The surface this binder covers is a patch of beta strands and neighbouring loops, rich in aromatic and aliphatic side chains. It belongs to our target, an IrrE N-terminal-like domain-containing protein, and the binder is a helical miniprotein of 80 residues. Every structure and outcome here is a computed prediction, untested by experiment.

The target: MDIKAAVKQLTHKHKTNNPYELAQLLNIIVMYAELGSTWGYFTTYKRSKFIIINQNISEELQAYTCAHELGHSVLHKGVSTPFLKAHTLFSIDKIERQANTFAVELLLPDELLQQYPETSIHRFADMVGVPMGLEVLKK

The starting binder: SEILKRLKSLRKQTKETKENVENGPLTSEDIKKVALFEILAENLAGQPLSPEEKAELKLFRADIAELDKAIDEKKAEQAQ

Predicted complex (target, then binder):
Amino acid sequence: MDIKAAVKQLTHKHKTNNPYELAQLLNIIVMYAELGSTWGYFTTYKRSKFIIINQNISEELQAYTCAHELGHSVLHKGVSTPFLKAHTLFSIDKIERQANTFAVELLLPDELLQQYPETSIHRFADMVGVPMGLEVLKK
Amino acid sequence: SEILKRLKSLRKQTKETKENVENGPLTSEDIKKVALFEILAENLAGQPLSPEEKAELKLFRADIAELDKAIDEKKAEQAQ
């Protein structure tokens, strides 16, 4: 599965890499709730798609969470997907790694990195909300 | 426990939403809140719960059913 190509196709079609704008364009309802230690999850309820985001995490992590769950909606149609949490962020589970890769490719597009080649990917990751260590998924 | 605190907070929010439905016009936000409460109840039901948390989840689901009933009654009032 070429996740980078899927992300590029999606962002070219809709002319945005903003995960909230993409969710809206894909008819996914984004809602906020108290989720304890869970950052967010994707679910279907009465044939509608939902991304539920923890209201108590930073805005940057909320955006990352939205991008990660959007990845499940695009890549893992009809598959039950796990909850996103800090302690499972680096999971070896294939579908979670794919959703993290989707989020990283969405939030760190090649065009951004190519425009500023002197700036490290780690600095960009911090700026856009990609958790430390996940930028290694970019490629 | 954190789960018990979340359940008690959700029950409070459900009862507040029910009061708003009973005391004012039905809004699209009220309908969305029912969906959210049911989604969160399913999420919590899927976790390992203590007996106290299971009992509170049962009460939360009953509160959602009462909210659903209040919404149905409001729709019937507005549809005449």
């Amino acid at each position: 599965m070429d996740i980078k190509a899927a992300v590029k196709q999606l962002t070219h079609k809709h002319k945005t890499n903003n995960p909230y704008e993409l969710a809206q364009l894909l008819n996914i309802i984004v809602m906020y709730a108290e989720l304890g230690s869970t950052w967010g999850y994707f679910t279907t309820y009465k044939r509608s798609k939902f991304i539920i985001i923890n209201q108590n995490i930073s805005e940057e992590l909320q955006a990352y969470t939205c991008a990660h769950e959007l990845g499940h909606s695009v890549l893992h149609k009809g598959v039950s997907t796990p909850f996103l949490k800090a302690h499972t962020l680096f999971s070896i589970d294939k579908i979670e790694r794919q959703a993290n890769t989707f989020a990283v490719e969405l939030l760190l597009p090649d065009e951004l990195l190519q425009q500023y080649p002197e700036t490290s990917i780690h600095r960009f990751a911090d700026m856009v909300g990609v958790p430390m260590g996940l930028e290694v998924l970019k490629k | 426990s954190e789960i018990l605190k979340r359940l008690k907070s959700l029950r409070k929010q459900t009862k507040e939403t029910k009061e708003n439905v009973e005391n004012g016009p039905l809004t699209s936000e009220d309908i969305k809140k029912v969906a959210l409460f049911e989604i969160l109840a399913e999420n919590l039901a899927g976790q390992p719960l203590s007996p106290e948390e299971k009992a509170e989840l049962k009460l939360f689901r009953a509160d959602i059913a009462e909210l659903d009933k209040a919404i149905d009654e409001k729709k019937a009032e507005q549809a005449q």

At the outset, the binder's second helix does most of the work. Its I39 sits among target Y41, T43, Y45, F50 and I52, flanked by binder A35, L36, E38, L40 and N43. From the first helix, E2 and R6 reach a target loop around L35 and G36. We compare each variant with the baseline, the best design so far, beginning with this one.

## Variant 1: position 39

It is through I to F at position 39 that we first modify the binder, and its predicted affinity falls sharply. The isoleucine nestles against the target's strands, touching Y41, T43, Y45, F50 and I52, whereas with phenylalanine the binder cannot be placed reliably. Both side chains are hydrophobic, so the ring's size or shape is the likely trouble.

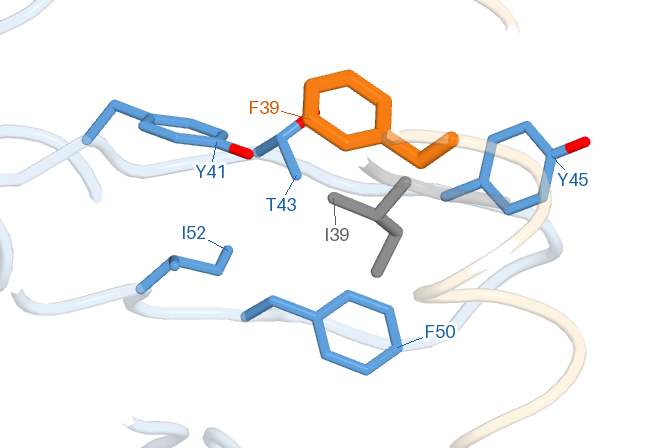
I to F at position 39, with the old side chain in gray, the new one in orange, and target Y41, T43, Y45, F50 and I52 in blue. Each close-up shows one of several predicted models, with close polar atoms joined by dashes; the discussion ignores those that don't recur across predictions.

## Variant 2: positions 6 and 32

With R to S at position 6 and K to M at position 32, the binder is predicted to grip the target far worse. R6 rests on target L35, and K32 only grazes target M31. Afterwards, no dependable arrangement emerges. Serine may be too short to reach the loop, but we cannot separate the two replacements.

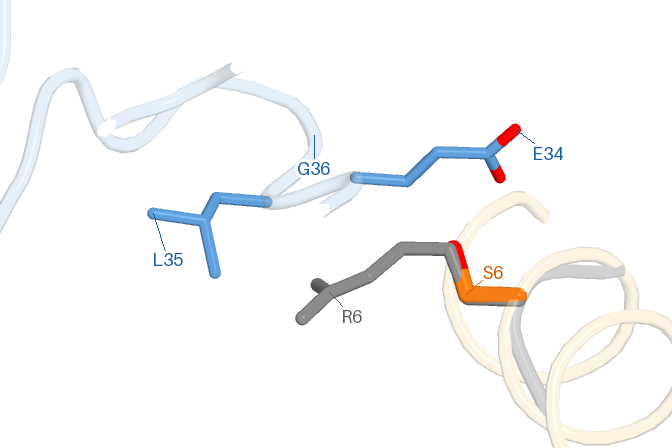
R to S at position 6 near target E34, L35 and G36, with the variant laid onto the earlier pose.

## Variant 3: positions 36 and 39

Introducing L to S at position 36 and I to V at position 39 greatly decreases the computed affinity. Binder L36 covers target M31, A33 and I52, beside the patch under I39. Both replacements remove hydrophobic surface, which may be why the variant finds no clear seat on the strands.

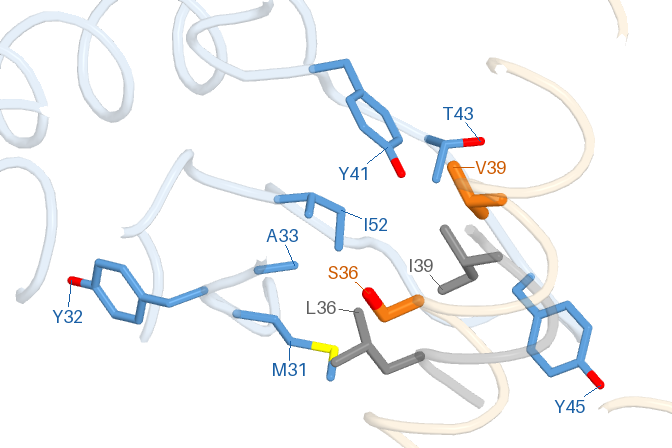
L to S at position 36 and I to V at position 39, facing target M31, A33, Y41, T43 and I52.

## Variant 4: position 34

Here the binder changes through V to Q at position 34, and its predicted affinity rises. The valine, on the second helix, has no lasting contact, while the longer, polar glutamine makes a hydrogen bond to target Y45. Binder E38 loses its own bond to that tyrosine, but K32 settles against target M31 and A35 against target F50. We carry Q34 forward.

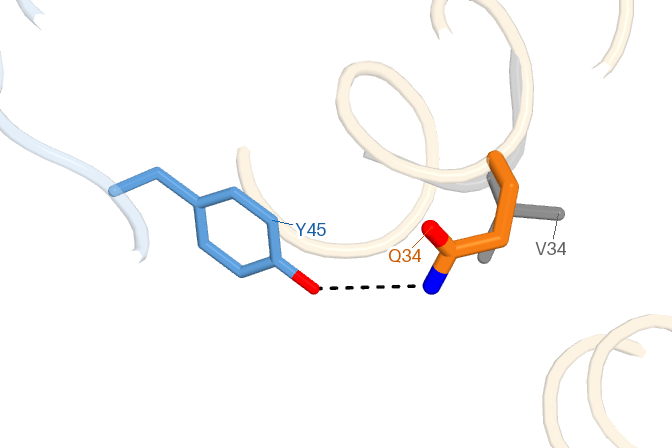
V to Q at position 34, beside target Y45.

## Variant 5: positions 2 and 29

With E to K at position 2 and E to Q at position 29, the modelled grip is worse. Neither position touches the target consistently, in the current baseline or in the variant, so the contacts do not explain the loss. The binder does become more positive, which might matter at a distance.

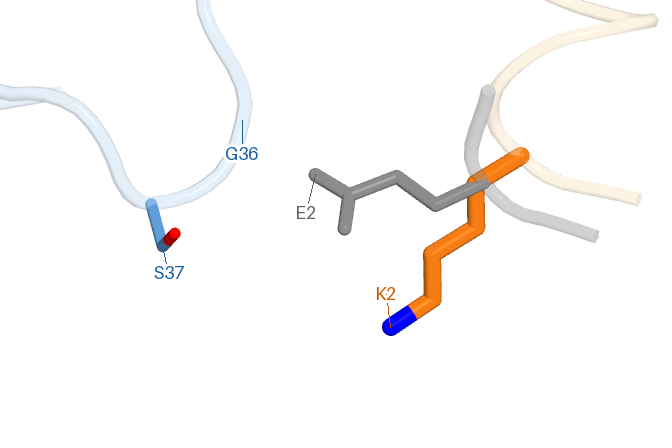
E to K at position 2, near target G36 and S37.

## Variant 6: position 40

Introducing L to H at position 40 lowers the predicted affinity a great deal. The leucine lies against target A33, and with histidine the binder's placement becomes uncertain. A polar ring is probably a poor partner for alanine's methyl group.

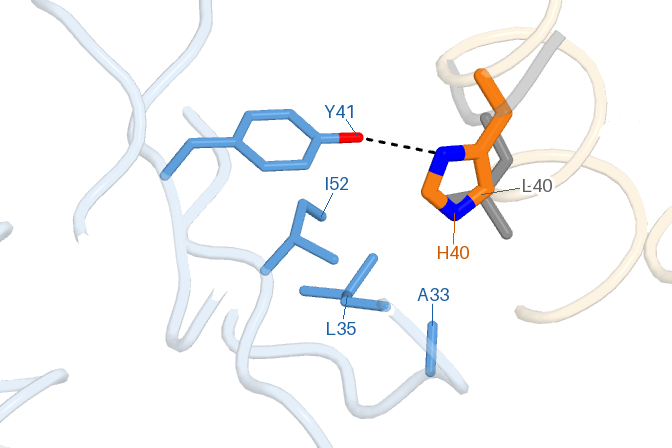
L to H at position 40, with target A33, L35, Y41 and I52.

## Variant 7: positions 6 and 36

It is through R to E at position 6 and L to V at position 36 that we next alter the binder, and its computed affinity drops steeply. In the baseline, R6 lies along target E34 and L35, and L36 meets target M31 and I52. The variant has no trustworthy fit. Glutamate could repel E34, and valine could fall short of the strands; either might be responsible.

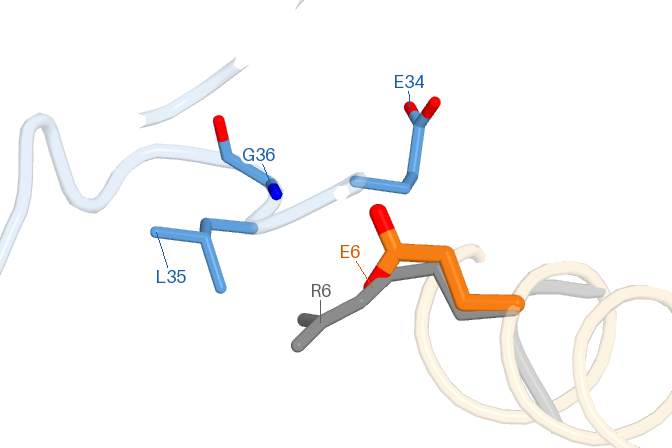
R to E at position 6 near target E34, L35 and G36, with the variant superimposed on the earlier pose.

## Variant 8: positions 28 and 38

With S to M at position 28 and E to D at position 38, the binder is expected to grip better. Position 28 makes no stable contact either way. E38 only leans on target Y45, whereas the shorter aspartate also hydrogen bonds to it, and binder K32 gains a contact with target I29. That makes D38 a plausible cause, though it is not tested alone. Both replacements join the baseline.

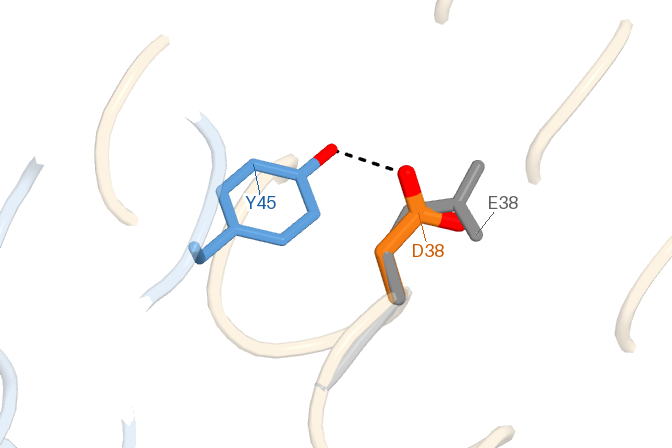
E to D at position 38, beside target Y45.

## Variant 9: position 39

Introducing I to V at position 39 by itself sharply decreases the predicted affinity. The baseline's isoleucine still touches target Y41, T43, Y45, F50 and I52, but valine yields no convincing complex. In this background, losing a single carbon may leave the patch underfilled.

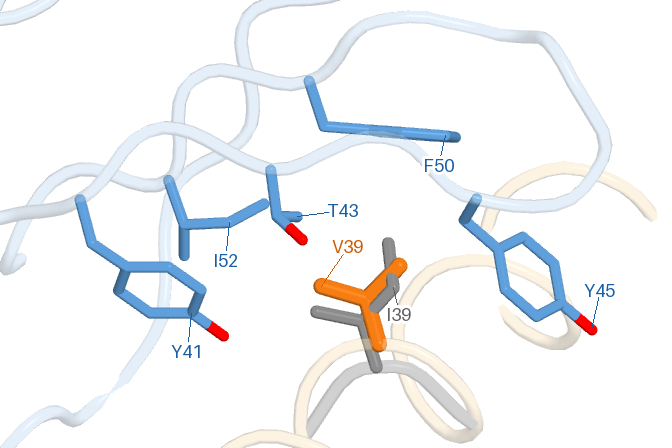
I to V at position 39, among target Y41, T43, Y45, F50 and I52.

## Variant 10: positions 6 and 32

We modify the binder through R to L at position 6 and K to A at position 32, and its modelled affinity falls a long way. In the baseline, R6 touches target E34 and L35 and hydrogen bonds to the E34 backbone, while K32 lies across target I29 and M31. Leucine's side chain cannot make that bond, and alanine lacks lysine's reach. Either loss could explain why the binder no longer docks clearly.

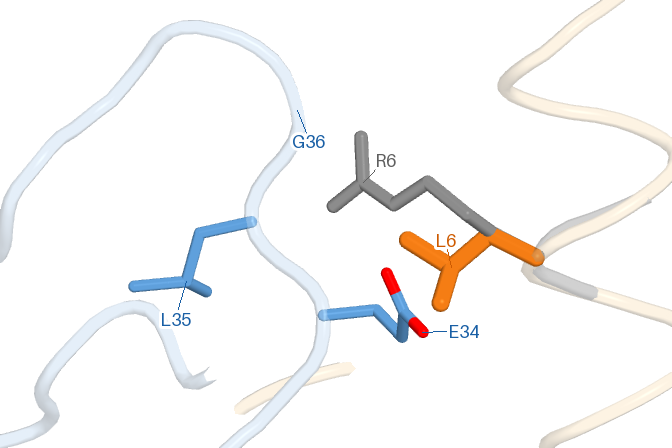
R to L at position 6 near target E34, L35 and G36, with the variant laid onto the earlier pose.

## Variant 11: positions 35 and 36

With A to F at position 35 and L to M at position 36, the predicted grip is much worse. A35 tucks against target Y45 and F50, and L36 against target M31 and I52; the variant cannot be positioned with any certainty. A large ring may crowd the space that alanine occupies, although the flexible methionine could share the blame.

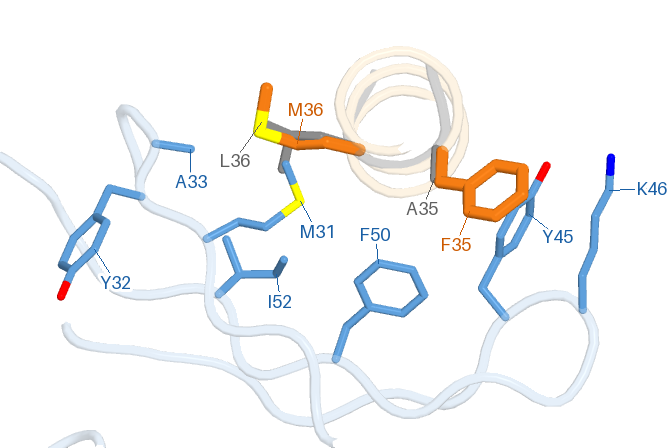
A to F at position 35 and L to M at position 36, facing target M31, Y45, F50 and I52.

## Variant 12: positions 38 and 40

Introducing D to N at position 38 and L to V at position 40 greatly reduces the computed affinity. D38 hydrogen bonds to target Y45 and L40 touches target A33, but the variant gives us no reliable structure to compare. A neutral amide may accept that bond less well, and valine is shorter and less suited to a helix than leucine.

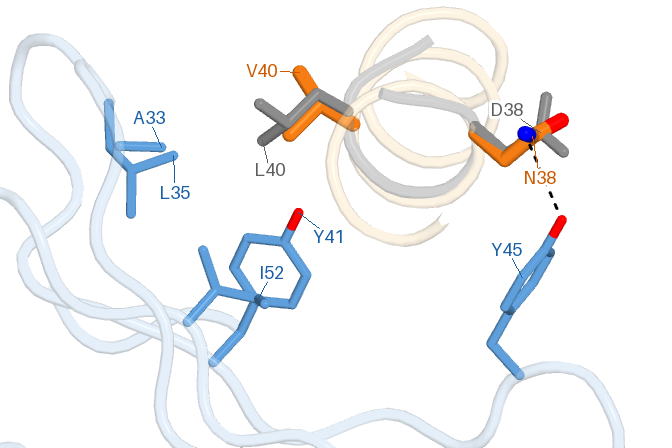
D to N at position 38 and L to V at position 40, with target A33, L35, Y41, Y45 and I52.

## Variant 13: positions 39 and 75

It is through I to V at position 39 and K to E at position 75 that the binder now changes, and its predicted affinity rises sharply. K75, on the third helix, has no regular partner, whereas E75 rests against target K46 and forms a salt bridge with it.

The binder also shifts. V39 keeps target Y41, T43 and I52, leaves Y45 and F50, and picks up F83. Binder I31 and Q34 now lean on target Y45, and N43 hydrogen bonds to the backbone of target L35. In exchange, R6 leaves L35, A35 leaves Y45, and Q34 loses its hydrogen bond.

Remember that valine alone fares badly on this same baseline, so position 75 makes the difference, perhaps by removing a positive charge near K46. We cannot tell whether valine now helps or is merely tolerated. Both replacements go forward.

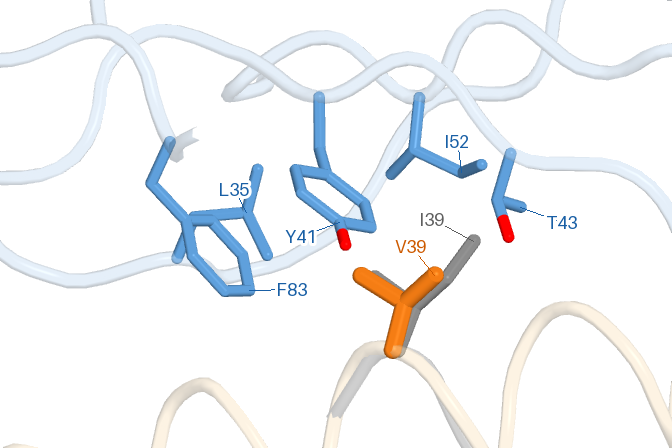
I to V at position 39 among target L35, Y41, T43, I52 and F83, with the old binder laid onto the new pose.

## Variant 14: position 75

With E to Y at position 75, the binder is predicted to grip about the same. Tyrosine gives up the salt bridge but still lies against target K46, which now pairs with binder D68. That pairing may compensate. The baseline keeps E75.

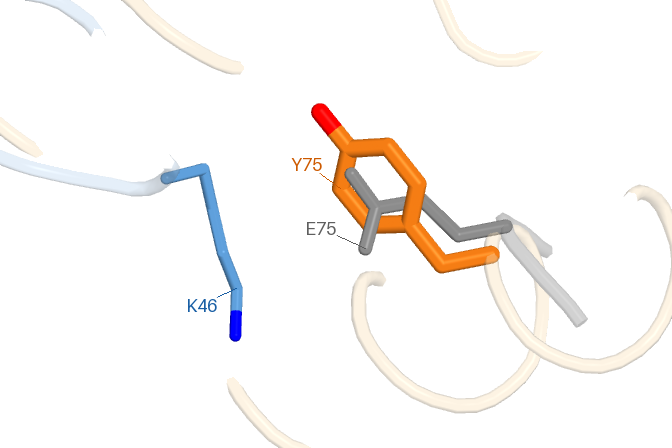
E to Y at position 75, beside target K46.

## Variant 15: position 75

Introducing E to W at position 75 leaves the computed affinity essentially unchanged. Tryptophan also rests on target K46, this time with no substitute salt bridge. So the charge pair seems dispensable, and what matters may be touching K46 without repelling it. Again we keep E75.

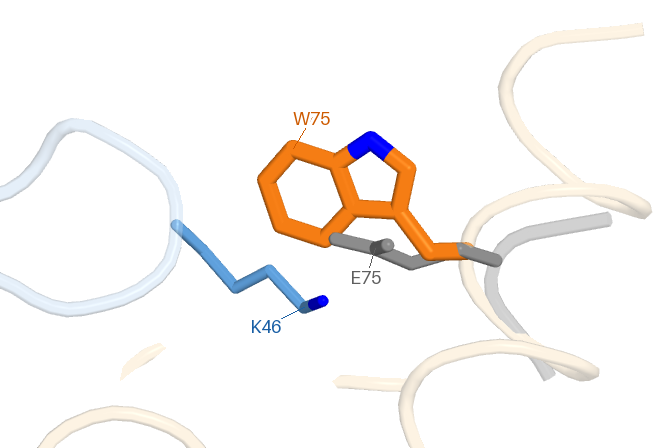
E to W at position 75, beside target K46.

## Variant 16: positions 40 and 75

We alter the binder through L to I at position 40 and E to Y at position 75, and its predicted affinity holds roughly steady. L40 only brushes target A33, E34 and L35, while isoleucine sits against A33. Y75 touches target K46 without the salt bridge. Binder K32 gains target F50, and L36 gains target M31 and I52, yet these added contacts bring no clear benefit, and the baseline stands.

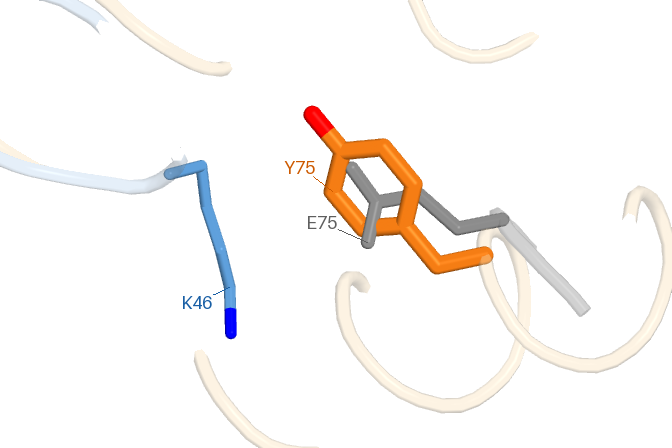
E to Y at position 75, with target K46.

## What the predictions favor

The best design overall is variant 13, predicted to bind far better than the start. It carries M28, Q34, D38, V39 and E75.

Its sequence: SEILKRLKSLRKQTKETKENVENGPLTMEDIKKQALFDVLAENLAGQPLSPEEKAELKLFRADIAELDKAIDEKEAEQAQ

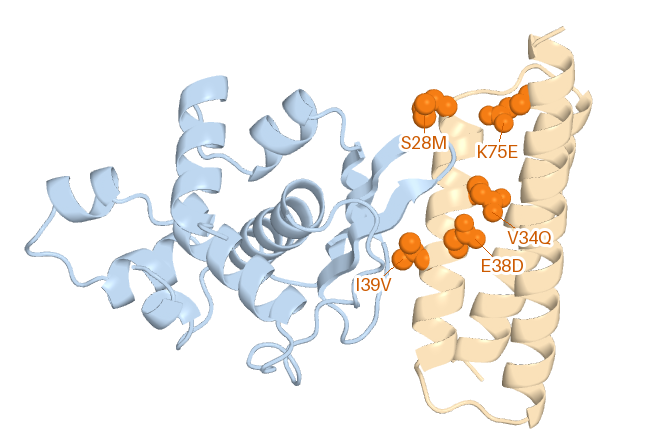
The whole final complex, with the target in pale blue, the binder in pale orange, and side chains that differ from the start as orange spheres.

So what does this target want? The predictions favor a helix laid across its strands, with a branched aliphatic side chain at binder position 39, where valine succeeds only once K75 is replaced. Around it they favor a small residue at 35, aliphatic residues at 36 and 40, and a long side chain at 32, though the evidence for 32, 35 and 36 comes from paired replacements.

Target Y45 is a hub, met by binder I31, Q34 and I71 and hydrogen bonded by D68. Along the loops, binder R6 and N43 supply hydrogen bonds to the backbone, while E42 and N43 lie against target F83. Target K46 pairs with the acidic D72 and E75, and an aromatic residue at 75 does about as well.

The predictions argue against a bulky ring at 39, histidine at 40 and lysine at 75, and, less directly, against giving up the arginine at 6.